Editing a helical minibinder against the chaperone Tir

An isoleucine on one strand of the target offers a binder both a greasy side chain and a backbone ready for hydrogen bonding. It lies between a helix and neighboring strands of molecular chaperone Tir from Sutterella sp., possibly represented here by a single domain. Every structure below is computed, and every gain, loss or tie is an estimate rather than a measurement.

Target: MEVQELMEGLCRKVGIPGELFEDGTLPFEIDGREVAIHAIAEVNSAVLIGSLGEPGPGSRVELYRKMLLEEHLLEKTLGASFSIDPQTGSFVLSRTLSCEGLTVDEFIAAAEQFITQLQHWAEVIRDYAPSPKDRTEDLNAAGVRRHARLR

Starting binder, 90 residues: QDEEEDEEFEDLDERIREIKLKMMNKMQKRHKQIRKIYKEKIEEPFEKLDENDDDDDDDDDFEEELEEFVEFFLIFKFYYLRFILFLAKN

Predicted complex (target, then binder):
């Protein structure tokens, strides 16, 4: 099916008010996380994007190793890929999905798989803050995640 | 119509240029770092002499440099994604 038809079918079956703008973007929110599906009619594809948040303070080396390992070597992200939005500092999960030969039910299943991965990795990132040597008493007073570890 | 899209397109094009420039500079620095580490790991005993000539914030900071490289790569992937989405609007 064409991606536009798949998007409309998803909205009908999920009960989302089916207002796709001219851009073909369907934004929504899952557990306070922004998610969007972008239709790319020219190549009959969809791009699913969701925010993962930031880890707490601490070295990110082991988190980055885990992300790259699971994305590229073990393929455990089910076609999803990691990135970082530099303006917010948030990790981002995205998936580009070819819509060729997909039914609406298959398209919905792919979106559900993506949301499951998004929720899982948001928890992994949230919980990744390892034992902090320097933040023993100072940083968790407000539950604020600091950007200082990125630089 | 396209005039409004042209403004967005130019902003995106400018950011893509920035990303490419940052990536090129980072990759050249990382390439030199990787070559240095490759020499140490492969021909370790005598490669210590080369280590002294390059820089001082050097091999002890390798994991920090790798962390920064991976972070840069992830930022690049985000801008690539935004670029693809921008093209889809046109």

The binder initially docks through its second helix, with its Leu74 against that isoleucine, the target's Ile84. Each round edits the current lead, at first the starting binder.

Round 1 makes L85I and K89R. On the second helix, binder Leu85 rests on target His38 and Val47, and binder Lys89 grazes target Asp23. Does the variant bind less or more avidly than the current lead?

Prediction: About equally, so the lead stays. In a shifted pose, binder Ile85 loses target Val47, binder Leu81 picks it up, and binder Arg89 hydrogen-bonds to the target's Asp23 backbone. These small exchanges may cancel.

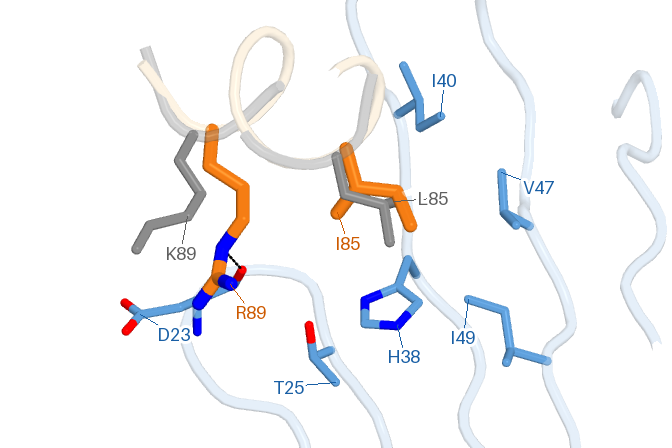
L85I and K89R near Asp23, His38 and Val47, with old side chains gray, new ones orange and target residues blue. Dashes in these pictures mark polar contacts in a single prediction; the text goes by what most predictions agree on, which may be fewer bonds.

Round 2 makes F78I and A88K. Binder Phe78, midway along the docking surface, covers target Ile84, Asp85, Pro86 and Val92; binder Ala88 touches target Ile40. Is the effect on affinity positive, negative or null?

Prediction: Strongly negative, and both edits are dropped. No reliable pose emerges. Isoleucine may cover less than the ring, or lysine may suit its greasy neighbor poorly.

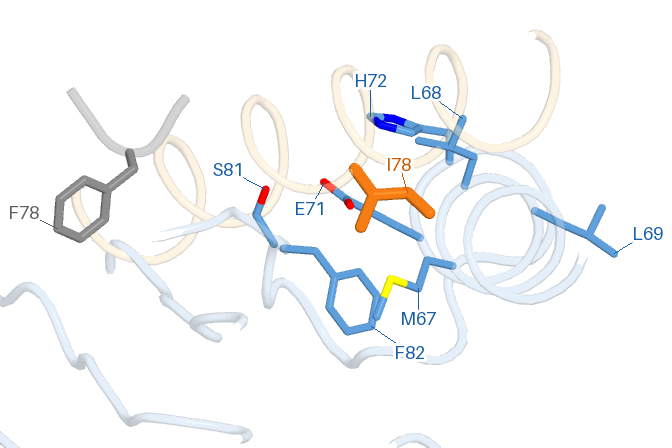
F78I with target Leu68, Glu71, His72 and Phe82.

Round 3 makes K77D and F78L, again replacing that ring. Binder Lys77 forms a salt bridge with target Glu71 and hydrogen-bonds to target Ser81 and the Phe82 backbone. Does the pair leave binding intact?

Prediction: No, it impairs binding severely, and the lead stays. With no dependable pose, the cause is an inference: aspartate would face a like charge, while leucine lacks the ring's broad surface.

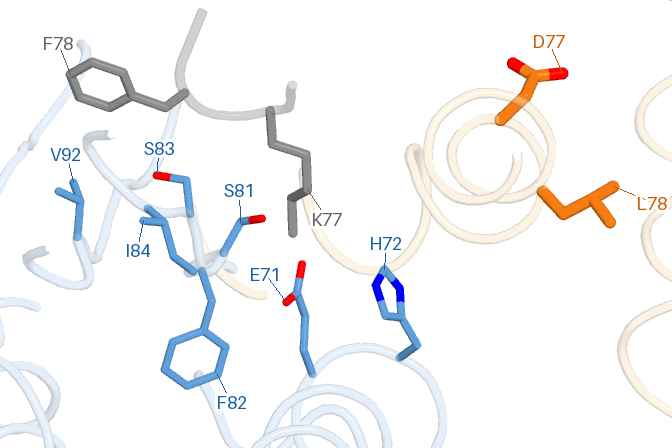
K77D and F78L with target Glu71, Ser81, Phe82 and Ile84.

Round 4 makes E63A and E71D on the second helix. Binder Glu63 brushes target Val61, and the binder's own Glu71 leans on target Tyr64. Would these edits compromise the hold?

Prediction: Yes, probably, so neither is kept. The placement becomes uncertain. The shorter aspartate may miss the tyrosine, and it favors helices less than glutamate does.

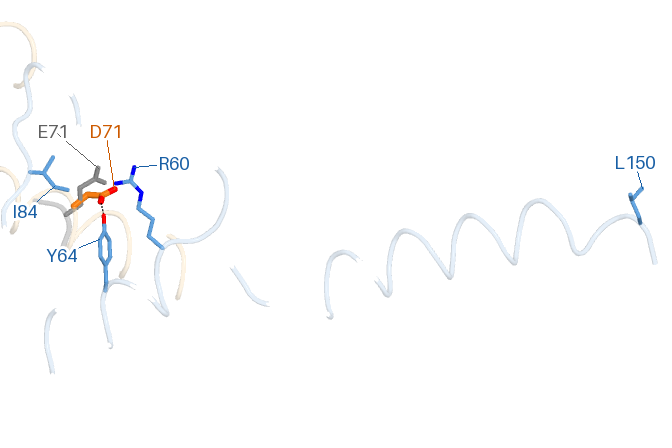
E71D with target Arg60, Tyr64 and Ile84.

Round 5 makes F46Y and F78Y. Binder Phe46, on the first helix, has no lasting target contact, while binder Phe78 covers the target's Ile84 to Pro86 and Val92. How does this look for binding?

Prediction: Promising; binding improves, and this becomes the current lead. Binder Tyr78 keeps the ring's packing and adds a hydrogen bond to target Asp85. The pose shifts, bringing binder Phe73 onto target Leu68, while binder Tyr46 stays clear. The new bond is a plausible cause, though neither edit is tried alone.

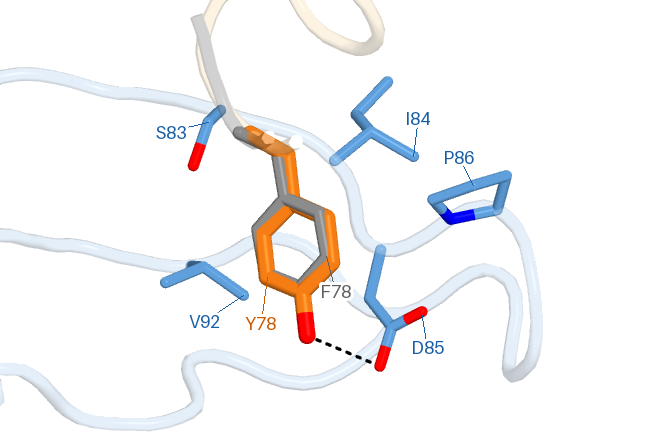
F78Y with target Ile84, Asp85, Pro86 and Val92.

Round 6 makes E63R and Y78L. Binder Glu63 only skims target Val61, whereas binder Tyr78 supplies packing and the bond to target Asp85. Is the pair harmful or helpful to the complex?

Prediction: Very harmful, and it is discarded. No trustworthy pose is found. Leucine offers neither ring nor hydroxyl, making it the likelier culprit.

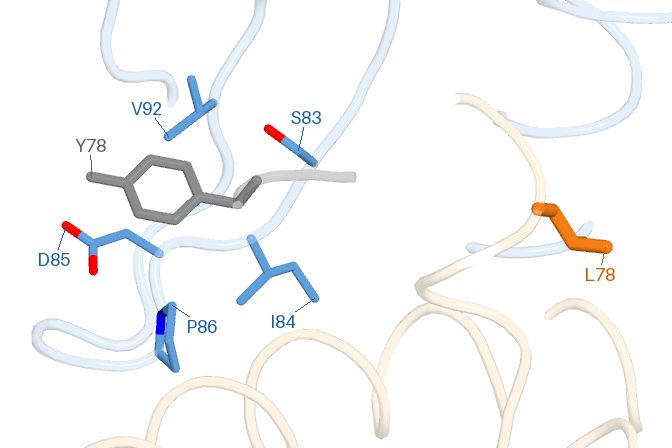
Y78L with target Ile84, Asp85 and Pro86.

Round 7 makes Y78R and L85S. Binder Tyr78 lies over the target's Ile84 to Pro86, and binder Leu85 against target His38 and Val47. Does this variant bind less or more avidly?

Prediction: Far less avidly; the lead stands. The complex has no convincing arrangement. Both edits put polar groups where nonpolar surfaces meet, so either could be responsible.

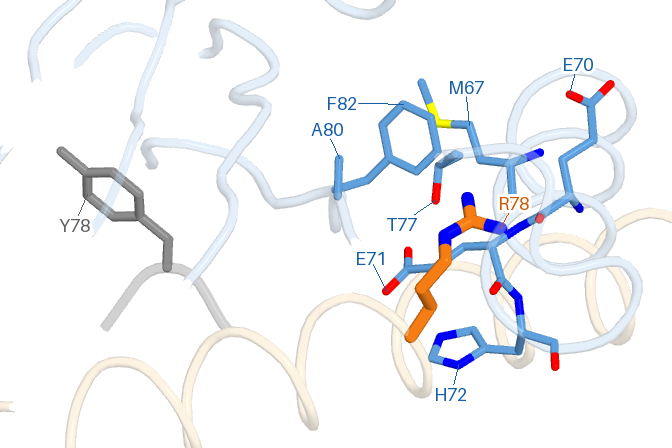
Y78R with target Glu70, Glu71, His72 and Phe82.

Round 8 makes D60A and L74E. Binder Asp60, on the second helix, has no regular partner. Binder Leu74 nestles among target Tyr64, Phe82, Ser83 and Ile84, sharing a backbone hydrogen bond with the last. Is the effect positive, negative or null?

Prediction: Sharply negative, and neither edit survives. The docking is unresolved, but burying a carboxylate in this largely greasy hollow is probably costly.

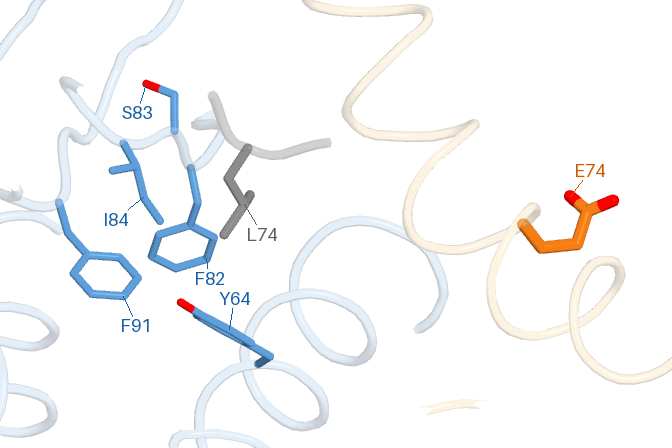
L74E with target Tyr64, Phe82 and Ile84.

Round 9 makes E63R and F72D on the second helix. Binder Glu63 grazes target Val61, and binder Phe72 has no consistent target contact. Do these edits leave binding intact?

Prediction: Yes, and they improve it greatly, giving a new lead. Binder Arg63 settles on target Val61, and its charge may suit the adjacent target Glu62. As the pose shifts, binder Tyr38 reaches target Val61 and Tyr64. Binder Asp72 has no steady partner, so contacts cannot explain any share it has. The return of E63R points to Y78L as the problem in round 6.

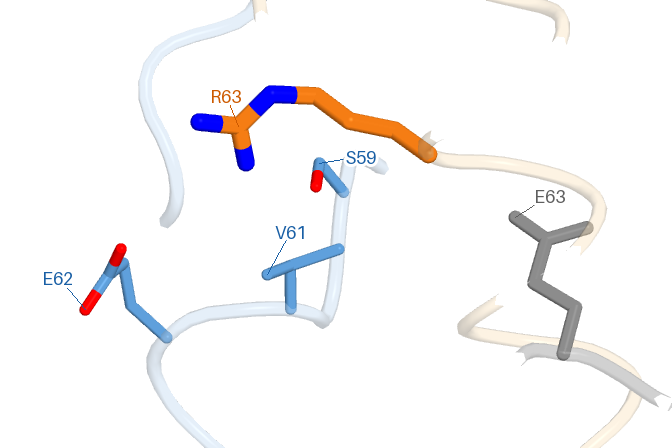
E63R with target Ser59, Val61 and Glu62.

Round 10 makes K77Y and K89E. Binder Lys77 pairs with target Glu71 and the Phe82 backbone; binder Lys89 lightly meets target Asp23 and Thr25. Would the hold be compromised?

Prediction: Yes, probably badly, so the lead remains. No pose is credible. Tyrosine cannot form the salt bridge, and glutamate would bring negative charge toward target Asp23.

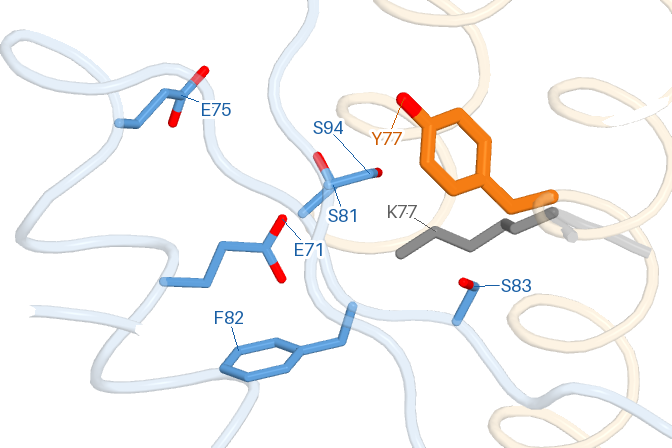
K77Y with target Glu71, Ser81 and Phe82.

Round 11 makes L74F and K77F. Binder Leu74 fills the hollow by target Tyr64 and Ile84, and binder Lys77 bridges to target Glu71. How do these edits look for binding?

Prediction: Very poor; binding deteriorates, and both are dropped. The pose is again uncertain. A ring may crowd the hollow, and every replacement of binder Lys77 tried removes its positive charge, though always alongside another edit.

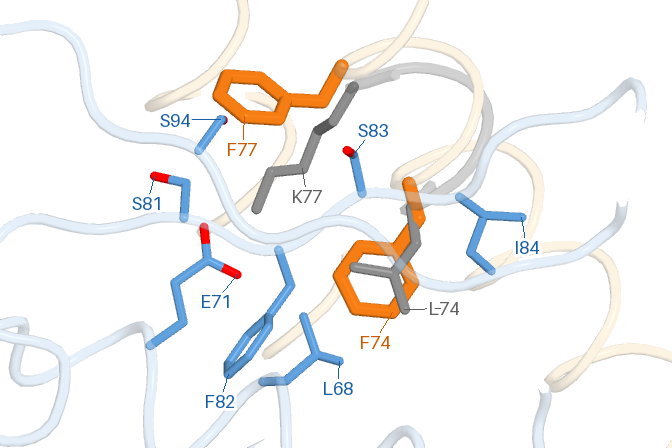
L74F and K77F with target Leu68, Glu71, Phe82 and Ile84.

Round 12 makes D56S and L81I. Binder Asp56, in the loop between helices, forms a salt bridge with target Arg146; binder Leu81 contacts target Ile49 and Ser94. Is the pair harmful or helpful?

Prediction: Neither, and the lead is unchanged. The pose moves, binder Ser56 loses the bridge, and binder Ile81 only brushes target Ile49, Ser83 and Ser94. The loop's bridge seems to be worth little.

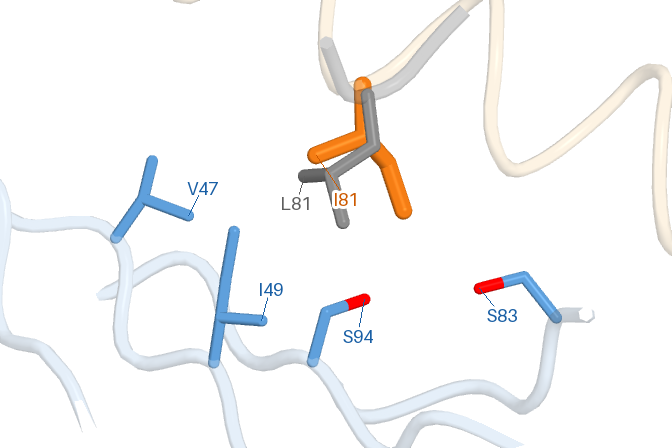
L81I with target Ile49, Ser83 and Ser94.

Round 13 makes V70Q and I75M on the second helix. Binder Val70 sits against target Tyr64, and binder Ile75 against target Ile84 and Pro86. Is binding less or more avid?

Prediction: Much less avid, so both edits are set aside. No firm pose is available, but longer, floppier side chains may fit poorly where compact, branched ones sit.

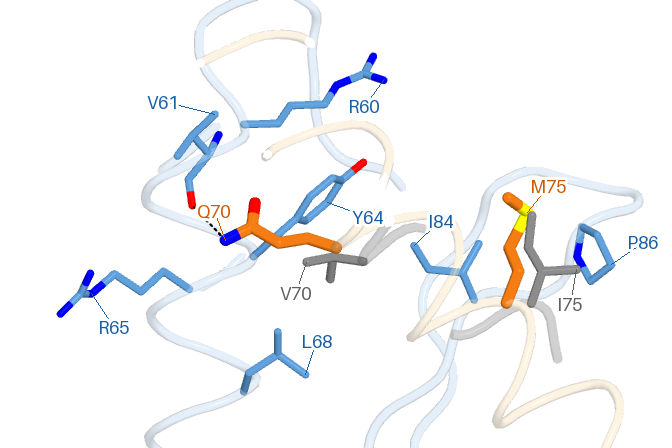
V70Q and I75M with target Tyr64, Ile84 and Pro86.

Round 14 makes K39R and P45T on the first helix, where neither binder Lys39 nor Pro45 steadily touches the target. Is the effect positive, negative or null?

Prediction: Positive, and the variant becomes the current lead. Binder Arg39 forms salt bridges with target Glu71 and Glu75 and hydrogen-bonds to target His72. In the shifted pose, binder Lys20 and Leu21 reach target Glu42 and binder Ile42 meets target Leu68, while binder Tyr38 lets go. Arginine's broad charged tip plausibly suits this acidic patch. Binder Thr45 stays off the target, though removing proline may relax the helix.

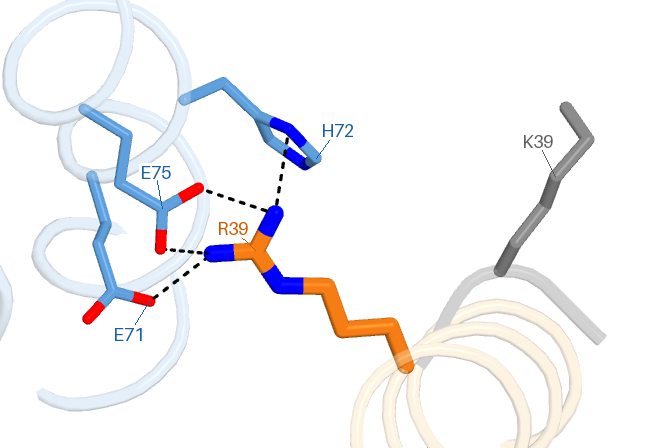
K39R with target Glu71, His72 and Glu75.

Round 15 makes L81I and A88F. Binder Leu81 touches target Ile49, and binder Ala88 touches target Ile40. Is binding left intact?

Prediction: Yes, essentially untouched, and the lead stays. Binder Phe88 spans target Ile40 and Glu42, binder Met24 gains target Val43, and binder Ile81 makes only glancing contacts. Binder Lys20 and Leu21 lose target Glu42, and binder Arg63 loses a bridge to target Asp134, perhaps offsetting the gains.

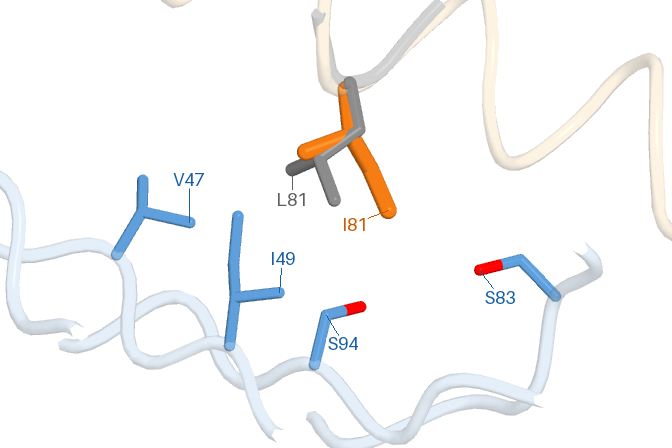
L81I with target Val47, Ile49 and Ser94.

Round 16 makes R63M and L81Y. In the current lead, binder Arg63 rests on target Val61 and bridges to target Glu62 and Asp134; binder Leu81 meets target Ile49. Would the hold be compromised?

Prediction: Yes, probably, so the edits are dropped. Binder Met63 keeps the packing but forfeits the salt bridges, and binder Tyr81 moves to target Val47 and Ser94. Binder Arg39 also loses target Glu71. Lost charge pairing and added bulk may both contribute.

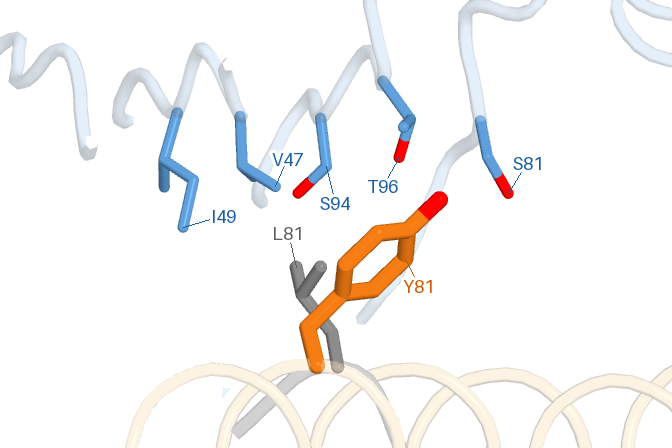
L81Y with target Val47, Ile49 and Ser94.

Round 17 makes D55E and E68D. Binder Asp55, in the loop, pairs with target Lys133, and binder Glu68, on the second helix, touches target Arg146. How does this look for binding?

Prediction: Unremarkable, with binding about unchanged and the lead retained. Neither new residue keeps a steady contact, suggesting that these peripheral interactions matter little.

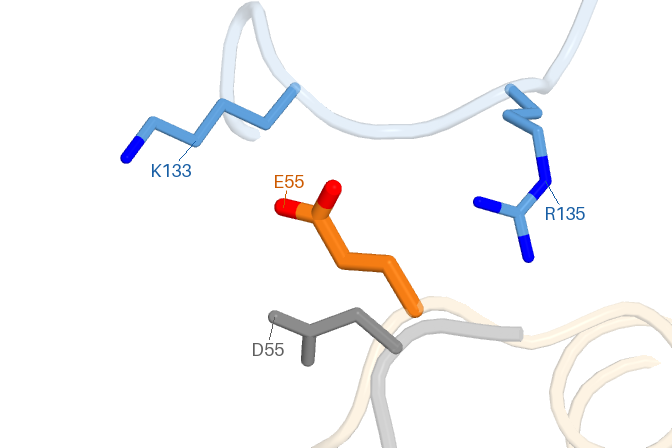
D55E with target Lys133 and Arg135.

The best design is the round 14 lead, which carries K39R, P45T, F46Y, E63R, F72D and F78Y. It is predicted to bind far better than the start, with a confidently modelled interface.

Final binder: QDEEEDEEFEDLDERIREIKLKMMNKMQKRHKQIRKIYREKIEETYEKLDENDDDDDDDDDFREELEEFVEDFLIFKYYYLRFILFLAKN

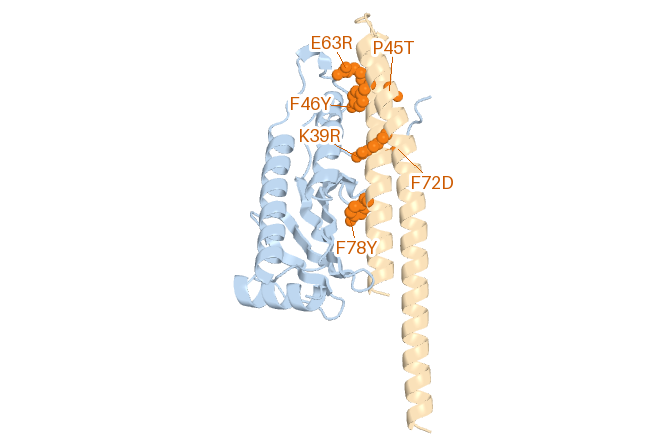
The final complex, with the target pale blue, the binder pale orange and side chains that differ from the start as orange spheres.

Because edits come in pairs, advice on single positions remains an inference. The predictions favor a nonpolar core on the binder's second helix: Val70, Leu74 and Ile75 against target Tyr64 and Ile84, and an aromatic ring at binder position 78, preferably tyrosine reaching target Asp85. Around that core they favor positive charge, with binder Lys77 and Arg39 facing the acidic patch at target Glu71, and binder Arg63 facing target Glu62 and Asp134.

Binder positions 81 and 85 appear to accept leucine or isoleucine, position 88 has room for phenylalanine, and the loop's salt bridges seem dispensable. The predictions argue against losing the ring at 78, removing the charge at 77, or putting charged, polar or bulkier side chains into the compact core.